A nanobody against an addiction module antidote protein

A phenylalanine projects from a helix of the target, an addiction module antidote protein from Gammaproteobacteria, with aliphatic side chains and acidic groups for neighbors. The binder facing it is a nanobody of 113 residues. Every complex described here is a computed model, and every binding outcome is a prediction drawn from such models rather than a measurement.

The target sequence: MALKLEPFNPVEMLETDDEIAHFLAEAYLDDDPAVFVLALGDVVKKKGVAQLARQTGLSRESLYKTFNGRVQPRWDTVHRLLKSLGVKLTVAA

The starting nanobody: QVQLQESGGGLVQAGGSLRLSCAASGNVLSNTLAGWYRQAPGKEREFVAAILGSGITLYADSVKGRFTISRDNAKNTVYLQMNSLKPEDTAVYYCASKYGLYWGQGTQVTVSS

Folding the sequences together gives this model.
């Protein structure tokens, strides 16, 4: 697995915020939490690493490292990113 | 450890067809995002096609209308049907699953003019 985000990934073909949300929701349901980390990284790349780094206070290098798929990010990192992306989490019973 | 294995590559004349298959030693191809990527010599790996857990398919513009991705959940297998092949489709084709968590070793596709 490369250490940096690849310029070609399937998220580039998603055109609407609803399609992006579906992409993330499917990834979140996987039993392996690394799957969601990878999917979130794809969305971060699509939306703009520089913009999200500014919004979250994280360096670009930290964001690339976080989304290389082999690191479990801190929850506060994930939470800041989801808020910056406008993604709302809910709990269903 | 889960392994993805591609098959079906080879040498084909321009205008021809090939069907690639991707099989897994574990249940990592059903009900998740799986896809095909390719890498030509000296170039970066590029996206070709994906199928989401929902069944929605996505294609790179360069292959739309010519390539079809499909999945057989019962066989734990993902396919790429490649029609109307062009010399620029020459590359090593990789299968990936679970949003890129698993990758195969690749199969060579060579399209002669």
């Amino acid at each position: 697995m490369a250490l940096k985000l690849e310029p070609f990934n399937p998220v580039e073909m998603l055109e609407t915020d609803d399609e992006i949300a579906h992409f993330l929701a499917e990834a979140y349901l996987d039993d392996d939490p690394a799957v969601f980390v990878l999917a979130l990284g794809d969305v971060v790349k699509k939306k703009g690493v520089a913009q999200l780094a500014r919004q979250t206070g994280l360096s670009r290098e930290s964001l690339y490292k976080t989304f290389n798929g082999r690191v479990q990010p801190r929850w506060d990192t994930v939470h800041r990113l989801l808020k910056s992306l406008g993604v709302k989490l809910t709990v269903a019973a | 450890q889960v392994q993805l294995q591609e098959s079906g590559g080879g040498l084909v004349q321009a205008g021809g067809s090939l069907r690639l298959s991707c099989a897994a030693s574990g249940n990592v191809l059903s009900n998740t995002l799986a896809g095909w990527y390719r890498q030509a010599p000296g170039k970066e790996r590029e996206f070709v096609a994906a199928i989401l857990g929902s069944g929605i398919t996505l294609y790179a513009d360069s292959v739309k209308g010519r390539f079809t991705i499909s999945r057989d959940n019962a066989k734990n297998t993902v396919y790429l049907q490649m029609n109307s092949l062009k010399p620029e489709d020459t590359a090593v084709y990789y299968c990936a699953s679970k949003y890129g968590l698993y990758w195969g070793q690749g199969t060579q596709v060579t399209v002669s003019s």

Numbering runs sequentially along each chain and follows no antibody scheme. The phenylalanine is target Phe23, met at the outset by binder Leu33 in CDR1 and Tyr99 in CDR3. CDR2 hydrogen-bonds to target His22 and Glu26, binder Lys98 pairs with target Asp30, and framework Phe47 lies along target Phe8 to Pro10. Each candidate is made from the reference, the best design so far, and judged against it.

Predicted affinity for the S54R/I56R candidate goes up. In CDR2, Ser54 gives up hydrogen bonds to target His22 and Glu26, and the arginine replacing it forms a salt bridge with Glu26. Binder position 56, previously without a steady partner, now pairs with target Glu19. Long cationic side chains appear to suit this acidic surface, and the candidate becomes the reference.

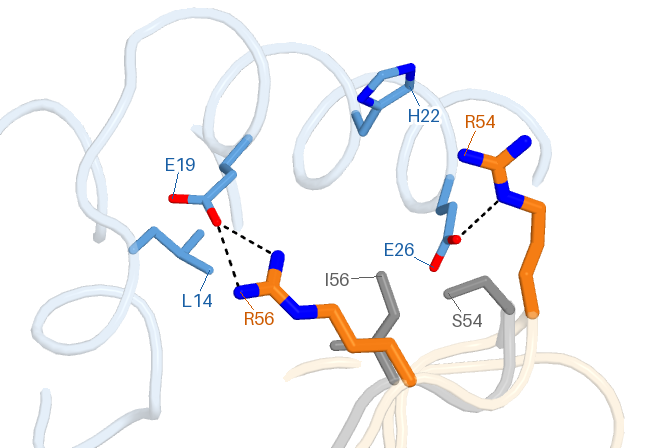
S54R/I56R near target Glu19, His22 and Glu26, with old side chains in gray, new ones in orange and target residues in blue. The close-ups each come from a single predicted structure, whose polar contacts are dashed; a bond that most other predictions lack is treated as absent in the text.

Swapped into the reference, L33Y/R54S/Y99F severely impairs predicted binding. The candidate cannot be placed reliably, so only the old contacts offer clues. It enlarges a leucine resting on target Phe23, removes the charge paired with Glu26, and deletes the binder Tyr99 hydroxyl, which bonds to the target backbone at Phe23 and Ala27.

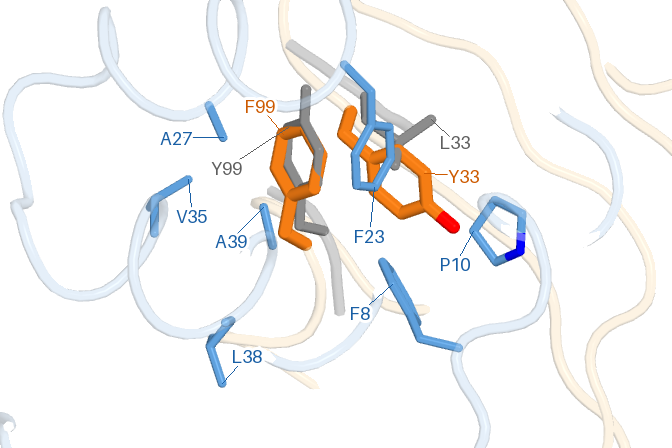
Y99F and L33Y among target Pro10, Phe23, Ala27 and Val35.

Owing to L52I/R54K/Y99T/G100W, the modeled complex weakens greatly, and no dependable geometry emerges. Lysine preserves the charge at binder position 54, but threonine is probably too short to replace Tyr99 against target Phe23, Ala27, Val35 and Ala39. Tryptophan also adds bulk where binder Gly100 only grazes target Leu38.

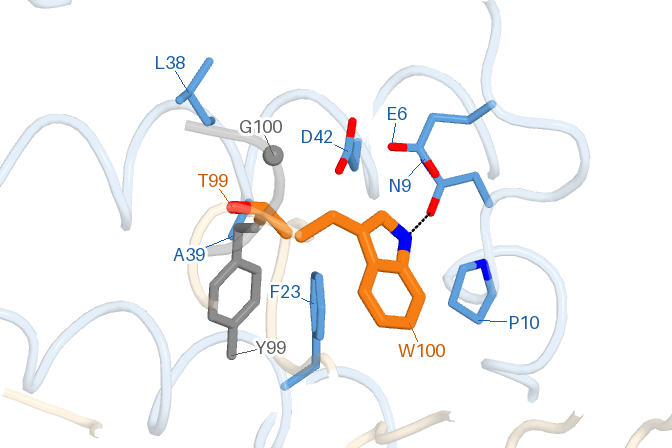
Y99T and G100W with target Phe23, Leu38, Ala39 and Asp42.

Should the binder carry L52P/Y59L/K98Q/L101F, its affinity is expected to fall steeply. Its placement is uncertain even with Tyr99 intact. Glutamine cannot reproduce the salt bridge from binder Lys98 to target Asp30, phenylalanine changes the shape offered to target Leu38, and proline may distort CDR2.

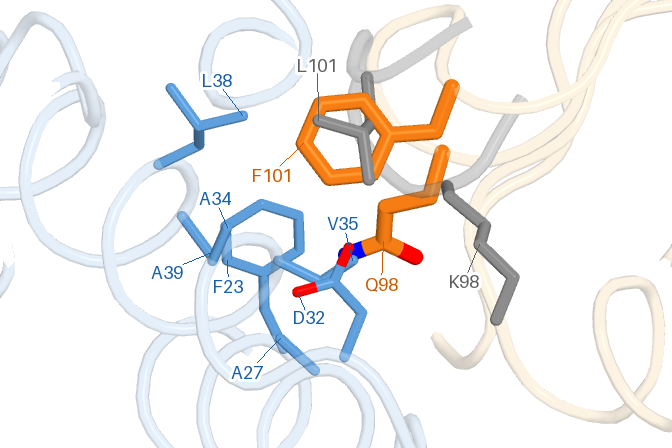
L101F and K98Q near target Asp32, Ala34, Val35 and Leu38.

In predicted binding, the R54N/L58N/Y99F candidate underperforms the reference. Binder Phe99 keeps the tyrosine's packing partners but loses its hydrogen bonds to the target backbone. Binder Asn54 merely brushes target His22, abandoning the Glu26 salt bridge, while Asn58 still rests on target Met13. With much of the packing preserved, the lost polar interactions are the likelier cause.

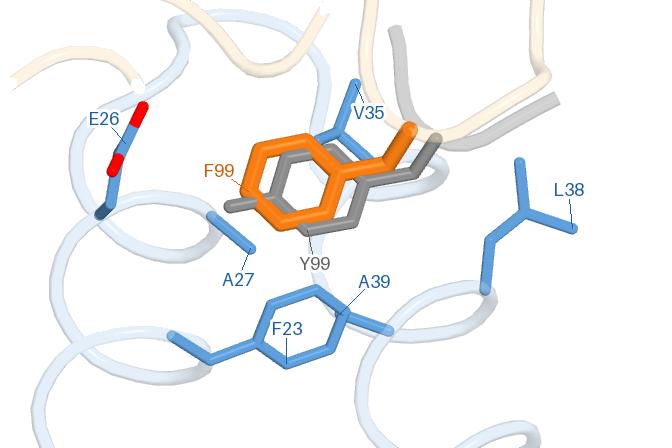
Y99F among target Phe23, Glu26, Ala27, Val35 and Ala39.

Predicted affinity for G35S/G53V stays about the same. Binder position 35 has no steady target contact in either form. In CDR2, Val53 leans against target Glu26 in place of the glycine's backbone hydrogen bond, and binder Tyr99 loses its bond to the backbone of target Phe23. New packing may offset these losses, but the reference stands.

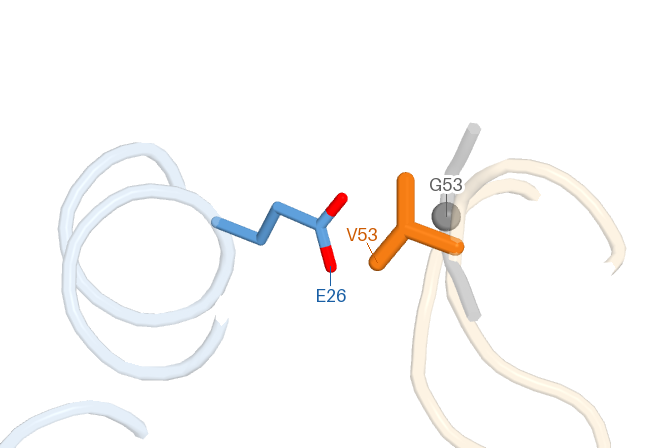
G53V beside target Glu26.

Introduced into the reference, L33I/G53V leaves computed binding essentially unaltered. The nanobody nevertheless shifts: Ile33 reaches target Phe8 and Ala27 as well as Phe23, and Val53 keeps the backbone bond to target Glu26 while touching target Leu29. Binder Thr32 and Tyr37 gain hydrogen bonds to target Asp30 and Asn9, respectively. Perhaps in compensation, binder Tyr99 loses its bond to target Phe23 and its packing against Ala27. The candidate is not adopted.

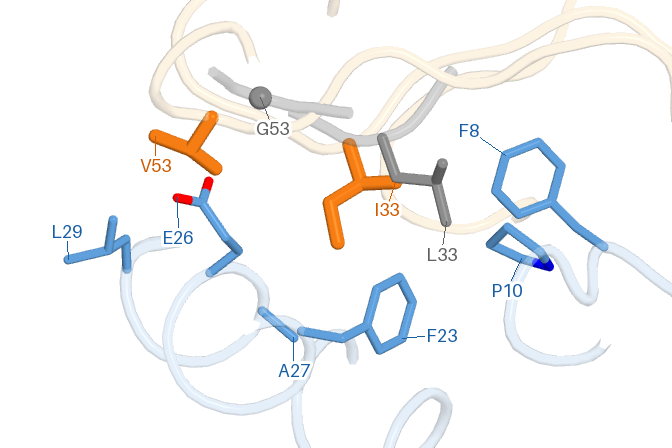
L33I and G53V with target Phe8, Phe23, Glu26, Ala27 and Leu29.

With L33Y/A50Y/R56H/Y99M, the predicted complex weakens. Binder Tyr33 takes over the hydrogen bonds to the target backbone at Phe23 and Ala27, Met99 lies against target Phe23, Leu38 and Ala39, and Tyr50 covers target Phe8 and Pro10. Binder His56, however, loses the salt bridge to target Glu19. The new contacts apparently do not repay the combined loss of that charge and the CDR3 ring.

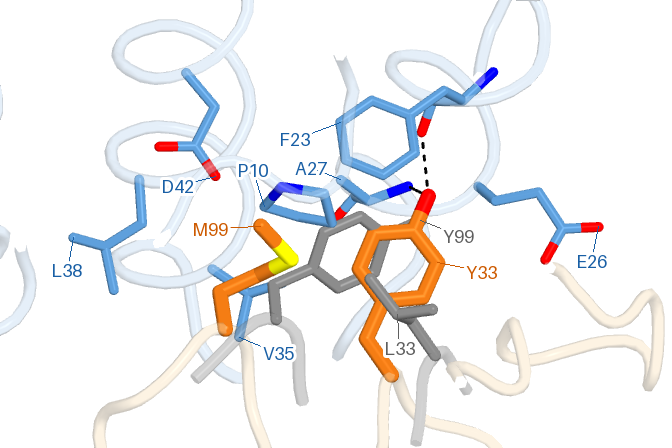
Y99M and L33Y around target Phe23, Glu26, Ala27 and Leu38.

Should the binder carry Y99W/G100S/L101F, its predicted affinity will drop sharply. No trustworthy arrangement is found for this rewritten CDR3. Larger rings replace both the tyrosine beside target Phe23 and the leucine on target Leu38, so crowding is plausible, and losing glycine may restrict the loop.

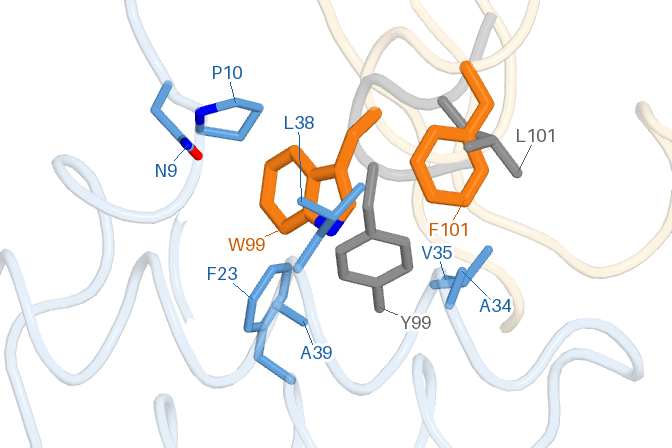
Y99W and L101F near target Phe23, Val35, Leu38 and Ala39.

The R54F/R56W/Y99W candidate falls far short of the reference in modeled binding, and its position is unresolved. Aromatic side chains in CDR2 cannot form the arginines' salt bridges to target Glu26 and Glu19. Tryptophan at binder position 99 can donate a hydrogen bond, but with a geometry unlike tyrosine's.

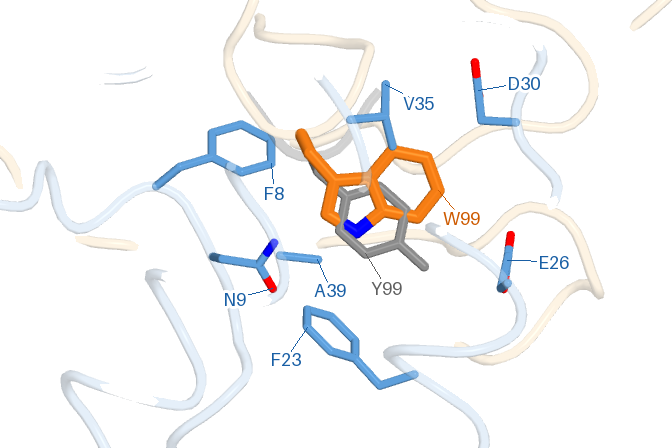
Y99W among target Phe23, Glu26, Asp30 and Val35.

Predicted affinity for T32N/G53A/R54D/Y99F goes far down. The new contacts cannot be read reliably, but binder Asp54 brings a negative charge to a position that faces target Glu26, where repulsion would be expected. The missing Tyr99 hydroxyl and the smaller CDR1 and CDR2 mutations may also contribute.

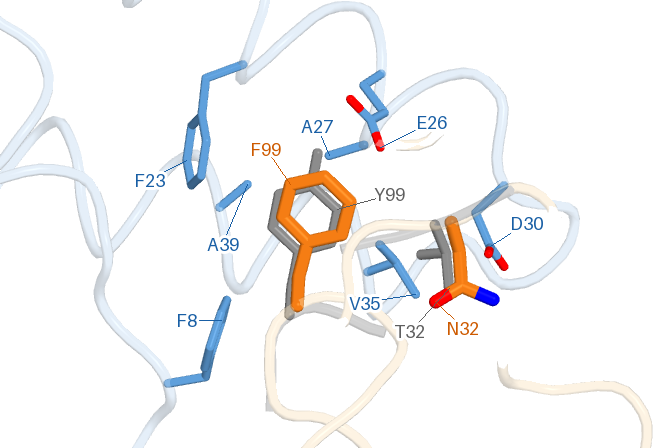
Y99F and T32N with target Phe23, Glu26, Ala27 and Asp30.

Placed in the reference, R56K/L58W/Y99I/L101H greatly impairs predicted binding and leaves no credible docking. Lysine conserves the CDR2 charge, while tryptophan adds bulk at the contact with target Met13. In CDR3, isoleucine offers neither ring nor hydroxyl, and histidine is probably a poorer partner than leucine for nonpolar target Leu38.

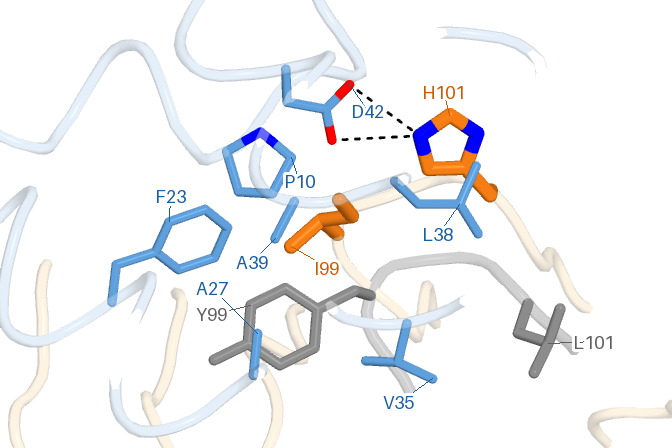
Y99I and L101H near target Phe23, Val35, Leu38 and Ala39.

Owing to L33Y/R54S/K98G/Y99F, the computed complex weakens drastically. This repeats the unfavorable L33Y/R54S/Y99F set and also strips away the binder lysine that meets target Asp30 and Val35. The structure is again uncertain, but target Glu26 and Asp30 would both lose their cationic partners.

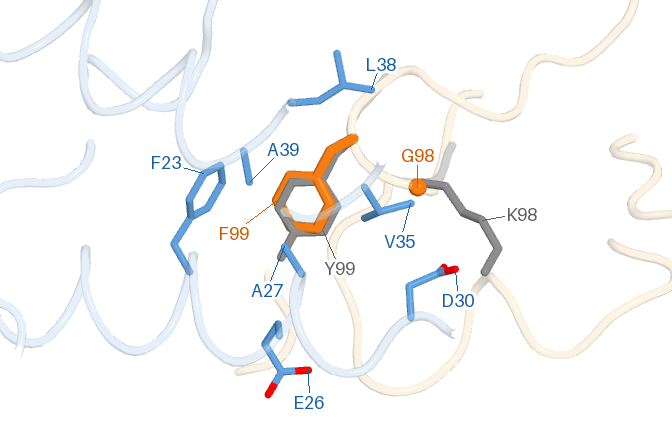
Y99F and K98G with target Phe23, Ala27, Asp30 and Val35.

Should the binder carry L33I/G53V/L58I/K98R, its affinity is predicted to rise. The nanobody shifts, with Ile33 spreading onto target Phe8 and Ala27 and Val53 meeting target Leu29 and Asp30. Binder Ile58 adds target Phe23 to its Met13 contact, and Arg98 maintains the salt bridge to target Asp30. CDR1 now engages the acidic target loop: binder Thr32 and the Ile33 backbone bond to Asp30, and binder Asn31 pairs backbone to backbone with target Asp31.

Binder Tyr99 again loses its bond to target Phe23 and its packing against Ala27, so these particular contacts seem dispensable. Since L33I/G53V alone makes little difference, the gain probably involves L58I, K98R or their interplay with that pair. All four mutations enter the reference.

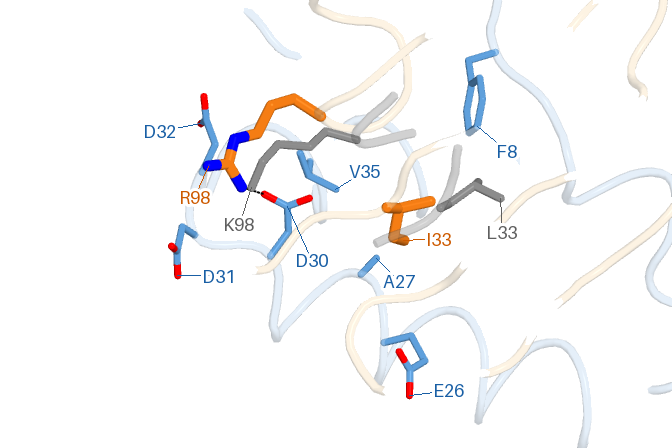
L33I and K98R near target Phe8, Ala27, Asp30, Asp31 and Val35.

Modeled binding of N31S/A50N/L52I lags far behind the new reference, with no settled orientation. Serine shortens the binder residue that bonds to target Asp31, asparagine brings polarity near target Phe8 and Pro10, and isoleucine moves the branch point of a side chain now fitted against target Phe23 and Glu26. Any of these modest changes could be responsible.

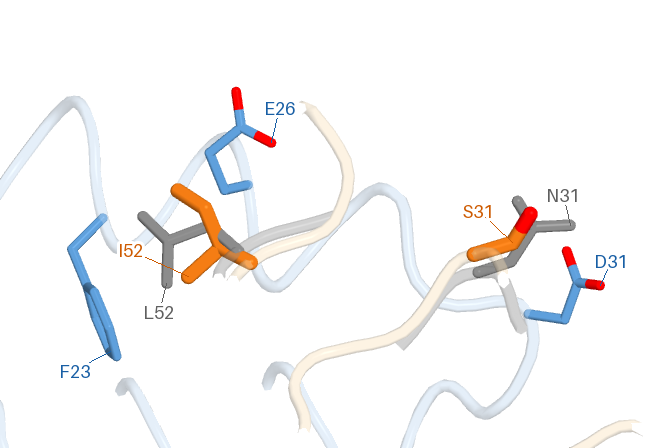
L52I and N31S with target Phe23, Glu26 and Asp31.

Predicted affinity for the binder mutations L29F/A34M/G35S goes up. None of the new CDR1 side chains steadily touches the target. Elsewhere, binder Phe47 gains packing against target Asn9 and Arg56 a hydrogen bond to target His22, while Ile33 loses its contacts with target Phe8, Ala27 and Asp30. These exchanges do not clearly explain the gain, which may reflect better internal support for the loops. This candidate becomes the reference.

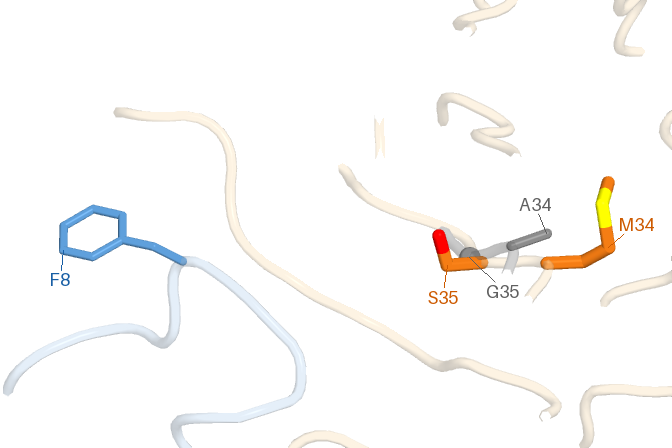
A34M and G35S with target Phe8.

Swapped into the reference, S30T/Y99F sharply reduces predicted binding, and the complex becomes ill defined. In the reference, binder Ser30 bonds to target Asp31, while Tyr99 sits among target Pro10, Phe23, Leu38 and Ala39 and now bonds to Asp42. Threonine retains a hydroxyl and phenylalanine does not, which makes Y99F the likelier cause, although S30T cannot be excluded.

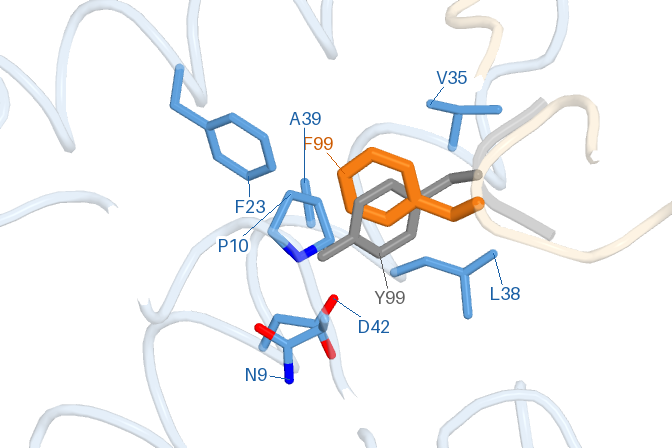
Y99F among target Pro10, Phe23, Leu38, Ala39 and Asp42.

As a result of L52R/V53W/R98I, the modeled complex becomes much weaker, and its geometry is doubtful. Isoleucine cannot sustain the salt bridge to target Asp30. In CDR2, arginine puts charge where leucine covers target Phe23, and tryptophan may be too large for the valine's place beside target Leu29.

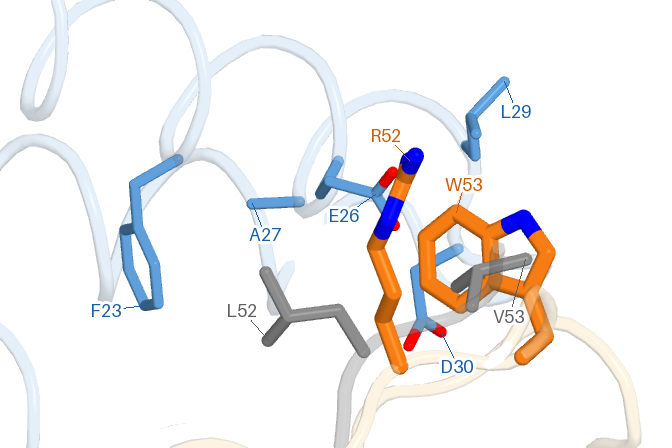
L52R and V53W, overlaid on the reference's pose, with target Phe23, Glu26, Leu29 and Asp30.

Should the binder carry L52F/R54D/R98H/Y99F, its expected affinity will fall a long way. Without a reliable structure, the explanation rests on what is replaced. Aspartate reverses the charge facing target Glu26, largely neutral histidine is a poor counterion for target Asp30, and the hydroxyl serving target Asp42 disappears. Binder Phe52 may also crowd target Phe23.

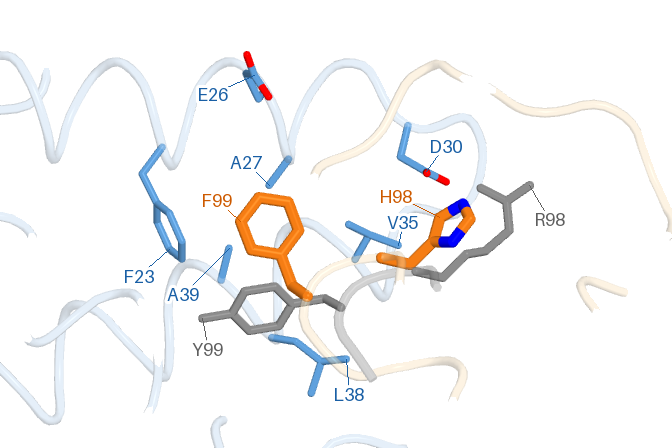
Y99F and R98H near target Phe23, Asp30, Val35 and Leu38.

The best design overall is therefore L29F/L33I/A34M/G35S/G53V/S54R/I56R/L58I/K98R. It is predicted to bind far better than the starting nanobody, although its modeled interface carries only moderate confidence.

Its sequence: QVQLQESGGGLVQAGGSLRLSCAASGNVFSNTIMSWYRQAPGKEREFVAAILVRGRTIYADSVKGRFTISRDNAKNTVYLQMNSLKPEDTAVYYCASRYGLYWGQGTQVTVSS

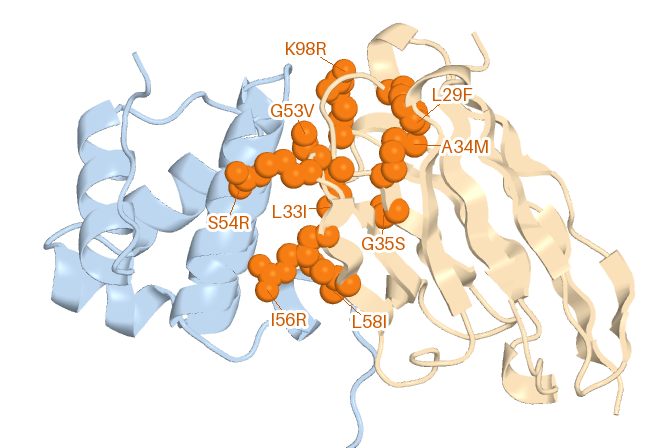
The whole final complex, with the target in pale blue, the binder in pale orange and side chains that differ from the start as orange spheres.

The predictions favor a binder that surrounds target Phe23 with medium-sized aliphatic side chains, here Ile33, Leu52 and Ile58, and extends that nonpolar contact with Val53 on target Leu29, Leu101 on target Leu38 and framework Phe47 around target Pro10. At binder position 99 they favor tyrosine, whose ring packs among the helices while its hydroxyl finds a polar partner. Every candidate replacing Tyr99 or Leu52 fares worse, although neither is ever mutated alone.

Around this center, the predictions favor positive charge at binder positions 54 and 98, facing target Glu26 and Asp30, and arginine at 56 within reach of target Glu19 or His22. Small polar residues at binder positions 30 to 32 supply hydrogen bonds to target Asp30 and Asp31. The changes to avoid, as far as combined mutations can show, are removing or reversing those positive charges, giving up the ring or hydroxyl of Tyr99, and introducing bulky aromatics at the contact positions of CDR2 and CDR3.